# Side-chain changes at an antibody interface with a ParB-like protein

The target is a bacterial ParB-like nuclease domain-containing protein.

Target sequence: MLSEFQAKDIFRASTLPLLGISNIHVKRDIQKIQLGEKLSPLLLVRDSNNGKVIIADGYHRLCAITTVRLTLNS

Starting antibody Fv: VH: QVQLVQSGAEVKKPGASVKVSCKASGYTFTNYLIHWVRQAPGQGLEWMGWINPGNGKTNFAQIFQGRVTLTRDTSISTAYMDLNRLKSDDTAVYYCARGNLDEDNFRPFVMDVWGAGTTVTVSS VL: DIQMTQSPSSLSASVGDRVTITCQASQDILDLLNWYQQQPGKAPKLLIYDASNLETGVPSRFSGSGSGTDFTFTISSLQPEDIGTYYCQQYFSLTTFGGGTKLEIK

Structure prediction before any mutation:
């Protein structure tokens, strides 16, 4: 369950940008949400030596979920 | 060669049900989402819902929840739309249309091929 | 539910005219909008997907632009065969068609 994370904090900790709908994987994942597909959970790995988090799996899915949430709240 | 062939016109009385078929040919049926869209005389297009033929999942516009059932028979590449408790304002042309589910051209909500439509008339 | 408002509801133009039709969404729908043409007595036909992408086999006089809430469909030089009704379709949440724009030739 991902209910306890905030996307802002994950992007900040990983130093990765929020990719938009021009990214083909992000647009595809947005449509999969509409089809009712369960998206795989994020896989995060702590890089304690460098004080950051690595998104080992799910970066485009995180971008898709975040884009939909931001668009709904606008 | 790719086509969606729909069943013939129907005349129904209020309170009855109708089942419209949509037979796919020239492509792999389970690789495409099937949408149902209707058009009342002189009116615009109204989306009703979709079915994924591969897994049978469906989704509907809110106004059709509880009245519409979408099914398919993959052995004959055919999708079905059942509308019950018909009213006179259900008089319309009913279309099926497909959207690509293939990973290499994933556009499930872009309706690239349409059936010719099935006229359903609901009158006393 | 997302409402799509098309403008104008109808128009009449001459062969060779530039024609512009608009759709406005009740909320941001990104670029998740398609355009269809329906000629009299026929099923709808896809022209443009995802706001600006021309479907294969569609003449280059058709184009689309926009994102967010405001979208524009343009015919650069109207031809006699372009008569019909044009619909936008959003697919950000479920899917909804605009009310249509009936195009007549003078």
């Amino acid at each position: 369950m991902l209910s306890e994370f905030q996307a802002k904090d994950i992007f900040r900790a990983s130093t990765l940008p929020l990719l938009g709908i021009s990214n083909i994987h992000v647009k595809r994942d947005i449509q999969k949400i509409q089809l009712g597909e369960k998206l795989s959970p994020l896989l995060l790995v702590r890089d304690s030596n460098n004080g950051k988090v690595i998104i080992a799996d799910g970066y485009h899915r995180l971008c898709a979920i975040t884009t939909v949430r931001l668009t709904l709240n606008s | 060669q790719v086509q969606l062939v729909q069943s013939g016109a129907e005349v129904k009385k209020p309170g009855a049900s109708v089942k419209v078929s949509c037979k796919a040919s020239g492509y792999t049926f389970t690789n495409y989402l099937i949408h149902w869209v209707r058009q009342a005389p002189g009116q615009g297009l109204e989306w009703m819902g979709w079915i994924n033929p591969g897994n049978g999942k469906t989704n509907f516009a809110q106004i059709f929840q509880g009245r519409v059932t979408l099914t398919r028979d993959t052995s004959i590449s055919t999708a079905y739309m059942d509308l019950n408790r018909l009213k006179s304002d259900d008089t319309a042309v009913y279309y099926c249309a497909r959207g690509n589910l293939d990973e290499d051209n994933f556009r499930p909500f872009v309706m690239d091929v349409w059936g010719a439509g099935t006229t359903v008339t609901v009158s006393s | 539910d997302i409402q799509m408002t098309q403008s104008p509801s109808s128009l009449s133009a001459s062969v060779g005219d530039r024609v512009t039709i608009t759709c406005q969404a009740s909320q941001d729908i990104l670029d998740l909008l398609n355009w269809y043409q329906q000629q009299p007595g026929k099923a709808p036909k896809l022209l443009i997907y995802d706001a600006s992408n021309l479907e294969t086999g569609v003449p280059s006089r058709f184009s689309g632009s926009g994102s967010g809430t405001d979208f524009t469909f343009t015919i650069s030089s109207l031809q006699p065969e372009d008569i019909g009704t044009y619909y936008c379709q959003q697919y950000f949440s479920l899917t909804t068609f605009g009310g249509g724009t009936k195009l007549e030739i003078k």

All structures and outcomes here come from computation, and none has been measured.

## Heavy CDR3 and the light chain's nonpolar contacts

The first mutant carries heavy N100A (numbering runs sequentially along each chain), replacing a CDR3 asparagine that has no lasting contact with the target. Predicted affinity rises, and this mutant becomes the baseline, the design to build on and compare against. The alanine makes no lasting contact either, so the contacts do not explain the gain.

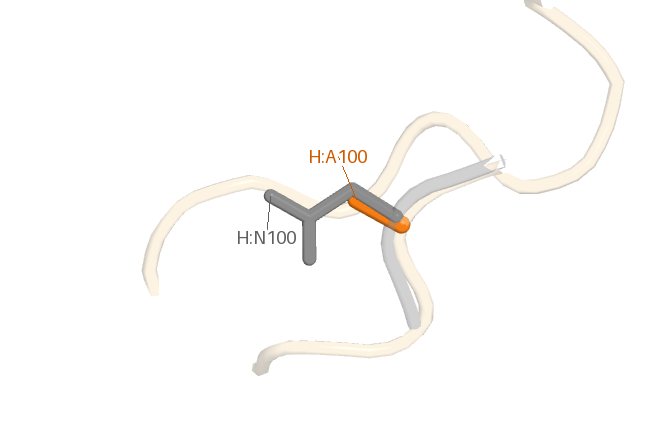
Heavy N100A, with no target residue near enough to draw; close-ups show the old side chain in gray, the new in orange and target residues in blue. Each close-up shows one of several predicted models, with close polar atoms joined by dashes; only those that persist from model to model count as bonds in the text.

Next, heavy L101V is paired with light F92R. Heavy L101 grazes target L35, while light F92 rests against target V68, T71 and L72 and hydrogen-bonds through its backbone to target Q34. Predicted affinity falls sharply, and the baseline stands. The mutant cannot be placed reliably on the target. A long, charged arginine may suit that largely nonpolar patch poorly, but either change could be responsible.

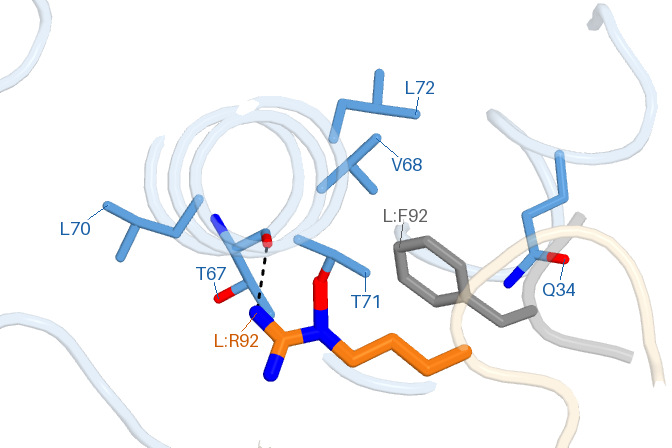
Light F92R beside target Q34, V68, T71 and L72.

Light L30Q replaces a CDR1 leucine that lies against target I21, T67 and T71. The result is a large fall in predicted affinity, so leucine stays. No dependable binding pose emerges. Glutamine is similar in size but polar, which suggests that the surface around target I21 needs a hydrophobic partner.

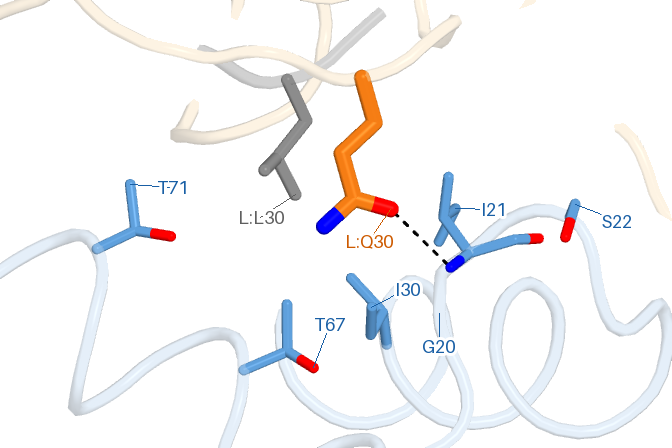
Light L30Q with target I21, T67 and T71 nearby.

## Along the target helix at Q31 and Q34

Heavy F106L trims a CDR3 side chain that spans target R28, Q31, K32 and L35. Predicted affinity holds about level, and the change is not carried forward. Leucine keeps these contacts except for target L35, which heavy L101 now meets, and heavy E103 gains a salt bridge to target K32. Meanwhile, heavy F109 and light Y91 lose their packing against target Q31. The gains and losses may roughly cancel.

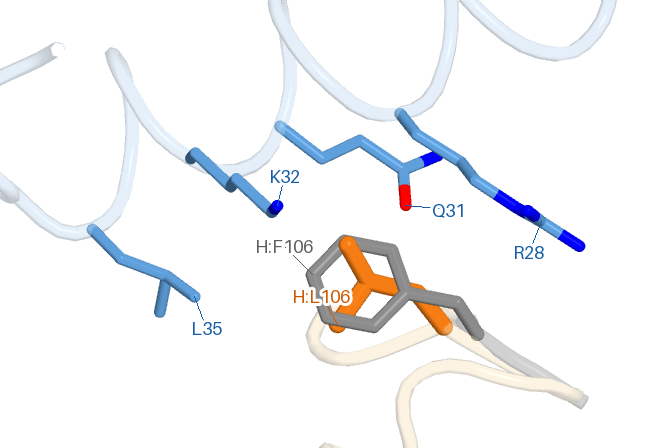
Heavy F106L alongside target R28, Q31, K32 and L35.

Light L32V and light Y91R come together. The leucine brushes target I21, K27, I30 and Q34, and the tyrosine leans on target Q31 while its backbone hydrogen-bonds to target Q34. Predicted affinity falls steeply, and neither change is kept. There is no trustworthy pose to inspect. Arginine may be unwelcome near the positive target K27, though the shorter valine could also matter.

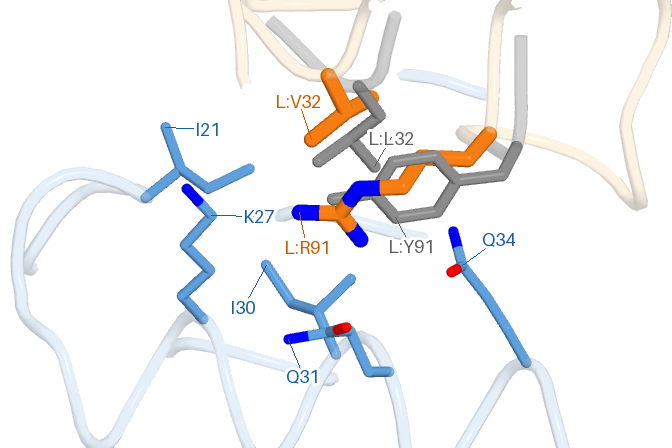
Light Y91R and L32V with target I21, K27, I30, Q31 and Q34.

Another mutant combines light L32V with heavy F109Y. Besides shortening that lightly engaged leucine, it adds a hydroxyl to a ring touching target Q31, Q34 and L35. Here predicted affinity falls far below the baseline, which is retained. The modelled complex is too uncertain to give contacts. The hydroxyl might crowd the helix, but its effect cannot be separated from that of the valine.

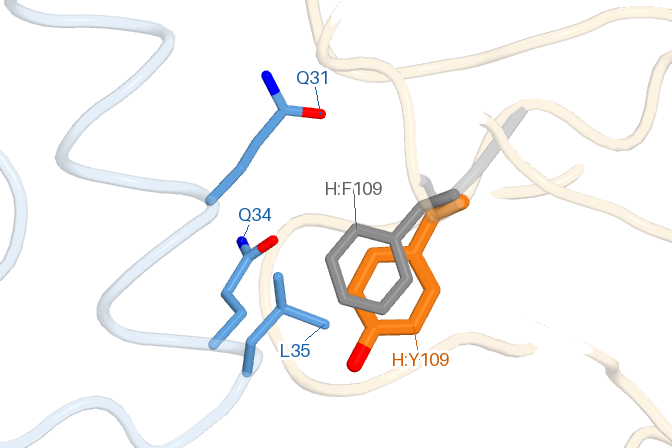
Heavy F109Y laid onto the baseline pose, near target Q31, Q34 and L35.

Heavy F106W with light Y91R alters two neighbours of target Q31. The phenylalanine also covers target R28, K32 and L35, and the tyrosine's backbone bonds to target Q34. A steep fall in predicted affinity rules out the pair, and no convincing pose is found. Light Y91R is a plausible shared cause of this loss and the earlier one, although tryptophan's bulk may contribute.

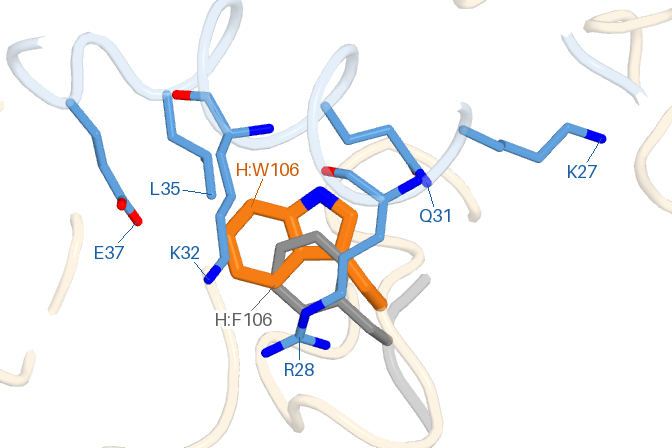
Heavy F106W laid onto the baseline pose, near target R28, Q31, K32 and L35.

Light F92Y adds a hydroxyl to the ring that sits against target V68, T71 and L72, at a position whose backbone bonds to target Q34. Predicted affinity falls a long way, leaving the baseline in place. Tyrosine keeps the backbone bond, contacts target T67 and T71, and hydrogen-bonds to T71 and the T67 backbone. Light Q27, L32 and L94 also gain contacts. However, the ring leaves target V68 and L72, and light D28 and L30 lose target T71. The new hydrogen bonds apparently do not repay the disturbed packing.

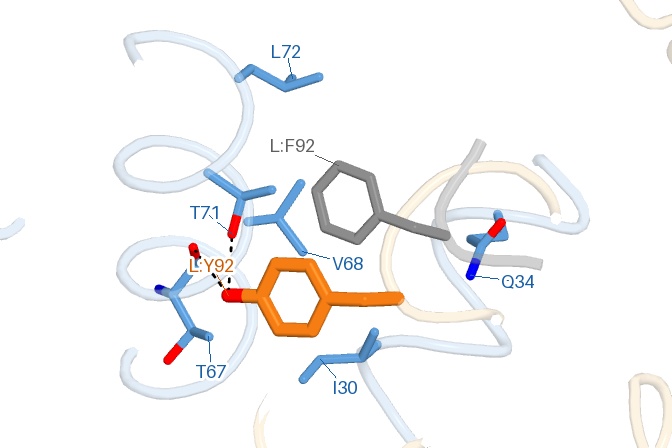
Light F92Y among target Q34, T67, V68, T71 and L72.

## The heavy chain around target L35

Heavy P108L and heavy F109W enlarge adjacent CDR3 residues. Both originals touch target Q31 and L35, and the phenylalanine also reaches target Q34. With this pair, predicted affinity falls heavily, and both changes are dropped. The mutant has no reliable pose. Losing proline's rigidity could reshape the loop, or the added bulk could crowd the helix.

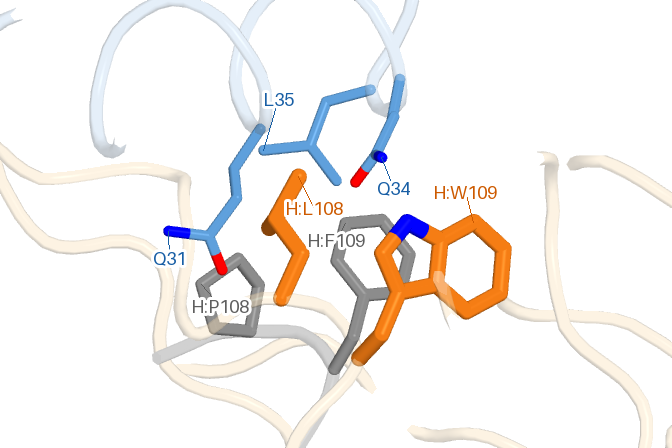
Heavy P108L and F109W laid onto the baseline pose, with target Q31, Q34 and L35.

Heavy F109I instead puts a branched aliphatic side chain where the ring meets target Q31, Q34 and L35. Predicted affinity is essentially unchanged, and the baseline keeps phenylalanine. Isoleucine only skims target L35, and heavy L33 loses its contact with that residue too. The ring's packing therefore seems less important than its central location suggests.

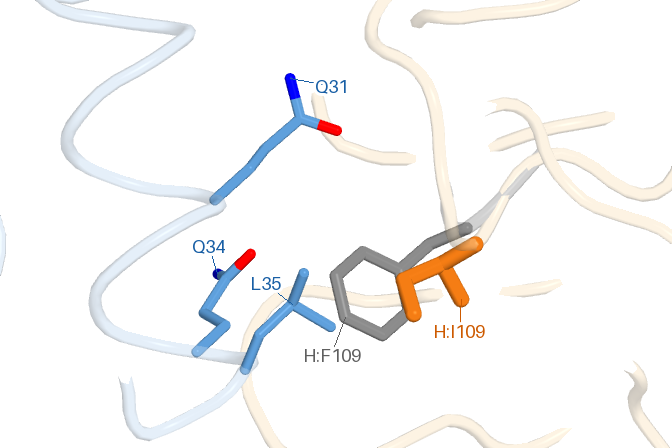
Heavy F109I next to target Q31, Q34 and L35.

In CDR2, heavy W50F shrinks an aromatic residue that presses on target L35. Predicted affinity falls sharply, so tryptophan remains. Phenylalanine still reaches target L35, but the light chain's contacts shift. Light D50 loses its salt bridge to target K27, and light D28 and L30 lose target T71, while light L32, F92 and L94 gain contacts. The larger ring may help set the angle at which both chains meet the target.

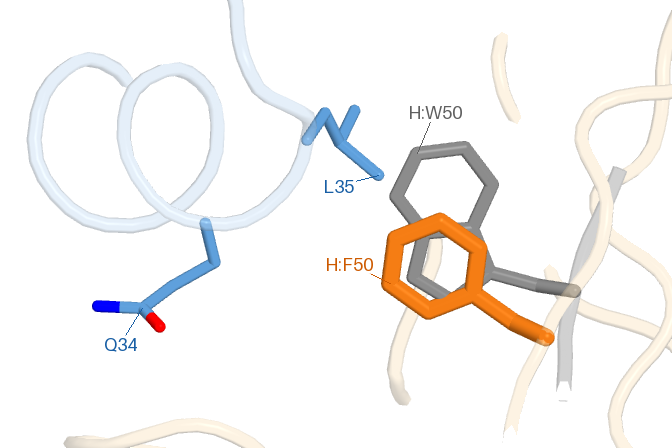
Heavy W50F beside target Q34 and L35.

## The CDR3 loops and their neighbours

Heavy R107H accompanies light Y91V. The arginine has only a glancing contact with target Q31, whereas the tyrosine lies against it and bonds through its backbone to target Q34. The fall in predicted affinity is large, and the mutant is set aside. Its placement on the target is uncertain. Every mutant lacking light Y91 has fared badly, which suggests that the ring matters, although each also carries another change.

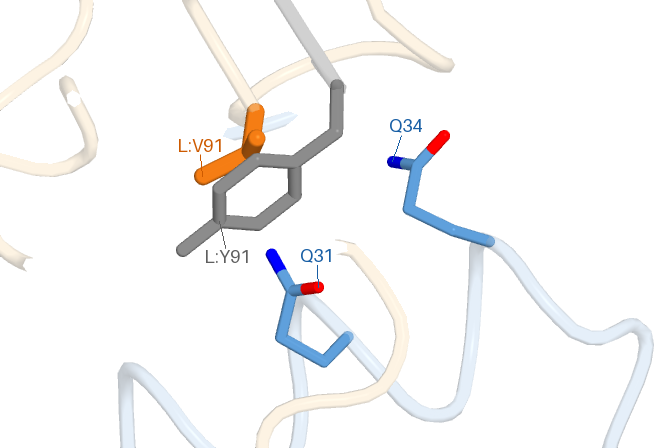
Light Y91V with target Q31 and Q34.

Light F92G and light S93R change neighbouring CDR3 positions. The phenylalanine contacts target V68, T71 and L72 and bonds through its backbone to target Q34, while the serine has no persistent target partner. Predicted affinity rises, and both changes join heavy N100A in the new baseline. Glycine preserves the bond to target Q34, and arginine hydrogen-bonds to the backbone of target L72. Light Q27 now bonds to the backbone of target T71 and L72, and heavy L101 settles against target L35. Removing the ring may let polar side chains reach the target's backbone, but neither change can be credited alone.

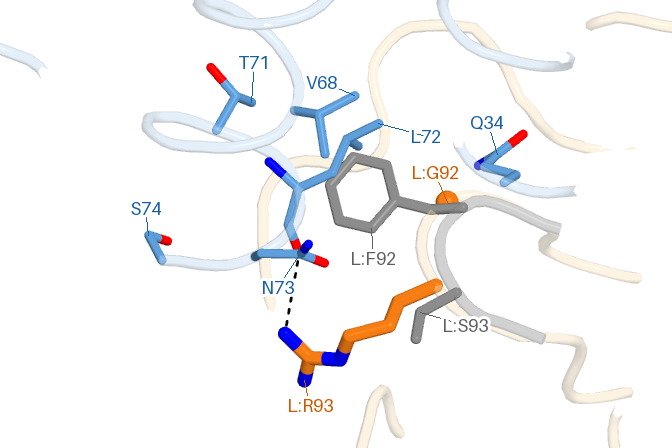
Light F92G and S93R near target Q34, V68, T71, L72 and N73.

On this baseline, heavy F106L is combined with light I29V. The phenylalanine covers target R28, Q31, K32 and L35, and the isoleucine just reaches target L72. Little happens to predicted affinity, so the pair is not adopted. Leucine contacts target R28 and Q31, and valine still grazes target L72. Heavy E103 gains a salt bridge to target K32, but heavy F109 and light Y91 lose target Q31, and light R93 loses its bond to target L72. Again, leucine seems an adequate substitute at heavy 106.

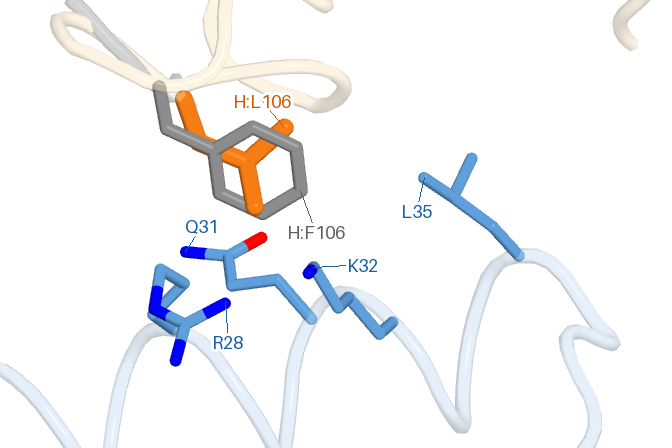
Heavy F106L with target R28, Q31, K32 and L35.

Heavy K57E with light L30F reverses one charge and enlarges one hydrophobic residue. The lysine hydrogen-bonds to the backbone of target G36, and the leucine now touches target I21, T71 and L72. Predicted affinity falls greatly, and the baseline holds. Glutamate loses the hydrogen bond and only brushes target L35, while phenylalanine keeps the leucine's partners and adds target T67. Light R93 trades its bond to target L72 for contact with target N73, heavy L101 loses target L35, and heavy F109 loses target Q31. Glutamate's inability to donate lysine's hydrogen bond is a plausible cause, though the larger ring may also displace its neighbours.

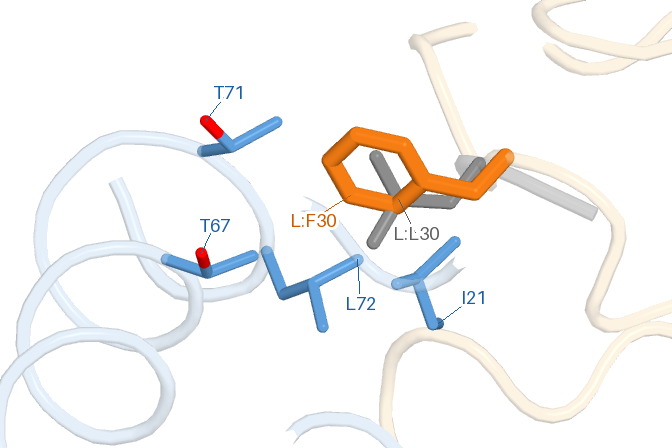
Light L30F among target I21, T67, T71 and L72.

## The interface as a whole

The best design carries heavy N100A, light F92G and light S93R. Its predicted affinity is far above that of the starting antibody, and its interface is modelled with moderate confidence.

Final antibody Fv: VH: QVQLVQSGAEVKKPGASVKVSCKASGYTFTNYLIHWVRQAPGQGLEWMGWINPGNGKTNFAQIFQGRVTLTRDTSISTAYMDLNRLKSDDTAVYYCARGALDEDNFRPFVMDVWGAGTTVTVSS VL: DIQMTQSPSSLSASVGDRVTITCQASQDILDLLNWYQQQPGKAPKLLIYDASNLETGVPSRFSGSGSGTDFTFTISSLQPEDIGTYYCQQYGRLTTFGGGTKLEIK

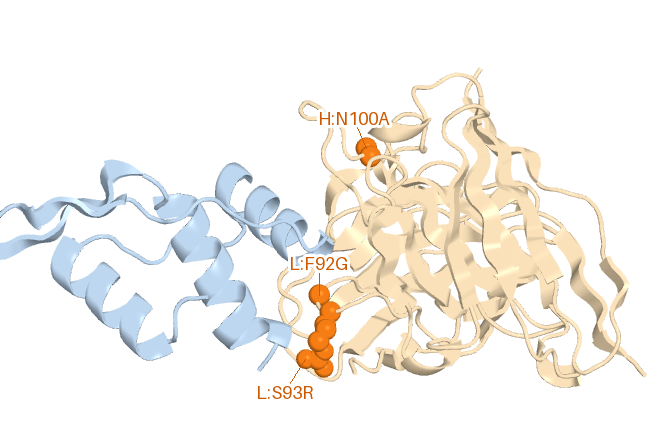
The final complex, with the target in pale blue, the antibody in pale orange and the side chains that differ from the start as orange spheres.

The predictions favor a hydrophobic cradle for target L35, formed by heavy L33, W50, L101, F106, P108 and F109. Tryptophan is strongly preferred over phenylalanine at heavy 50, whereas heavy 106 tolerates leucine and heavy 109 isoleucine. Away from direct contact, alanine is favored over asparagine at heavy 100. Polar contacts surround the cradle: heavy E103 pairs with target R28, light D31 and D50 pair with target K27, and heavy K57 bonds to the backbone of target G36.

On the light chain, the predictions favor leucine at position 30 against target I21, probably tyrosine at 91 against target Q31, and backbone hydrogen bonds from 91 and 92 to target Q34. Glycine at light 92 together with arginine at light 93 suits the helix end at target L72. The clearest things to avoid are polar glutamine at light 30, tyrosine at light 92 and a smaller ring at heavy 50. Paired changes also argue, less firmly, against extra bulk at heavy 106, 108 or 109, an acid at heavy 57, valine at light 32, arginine at light 92 and replacing light Y91.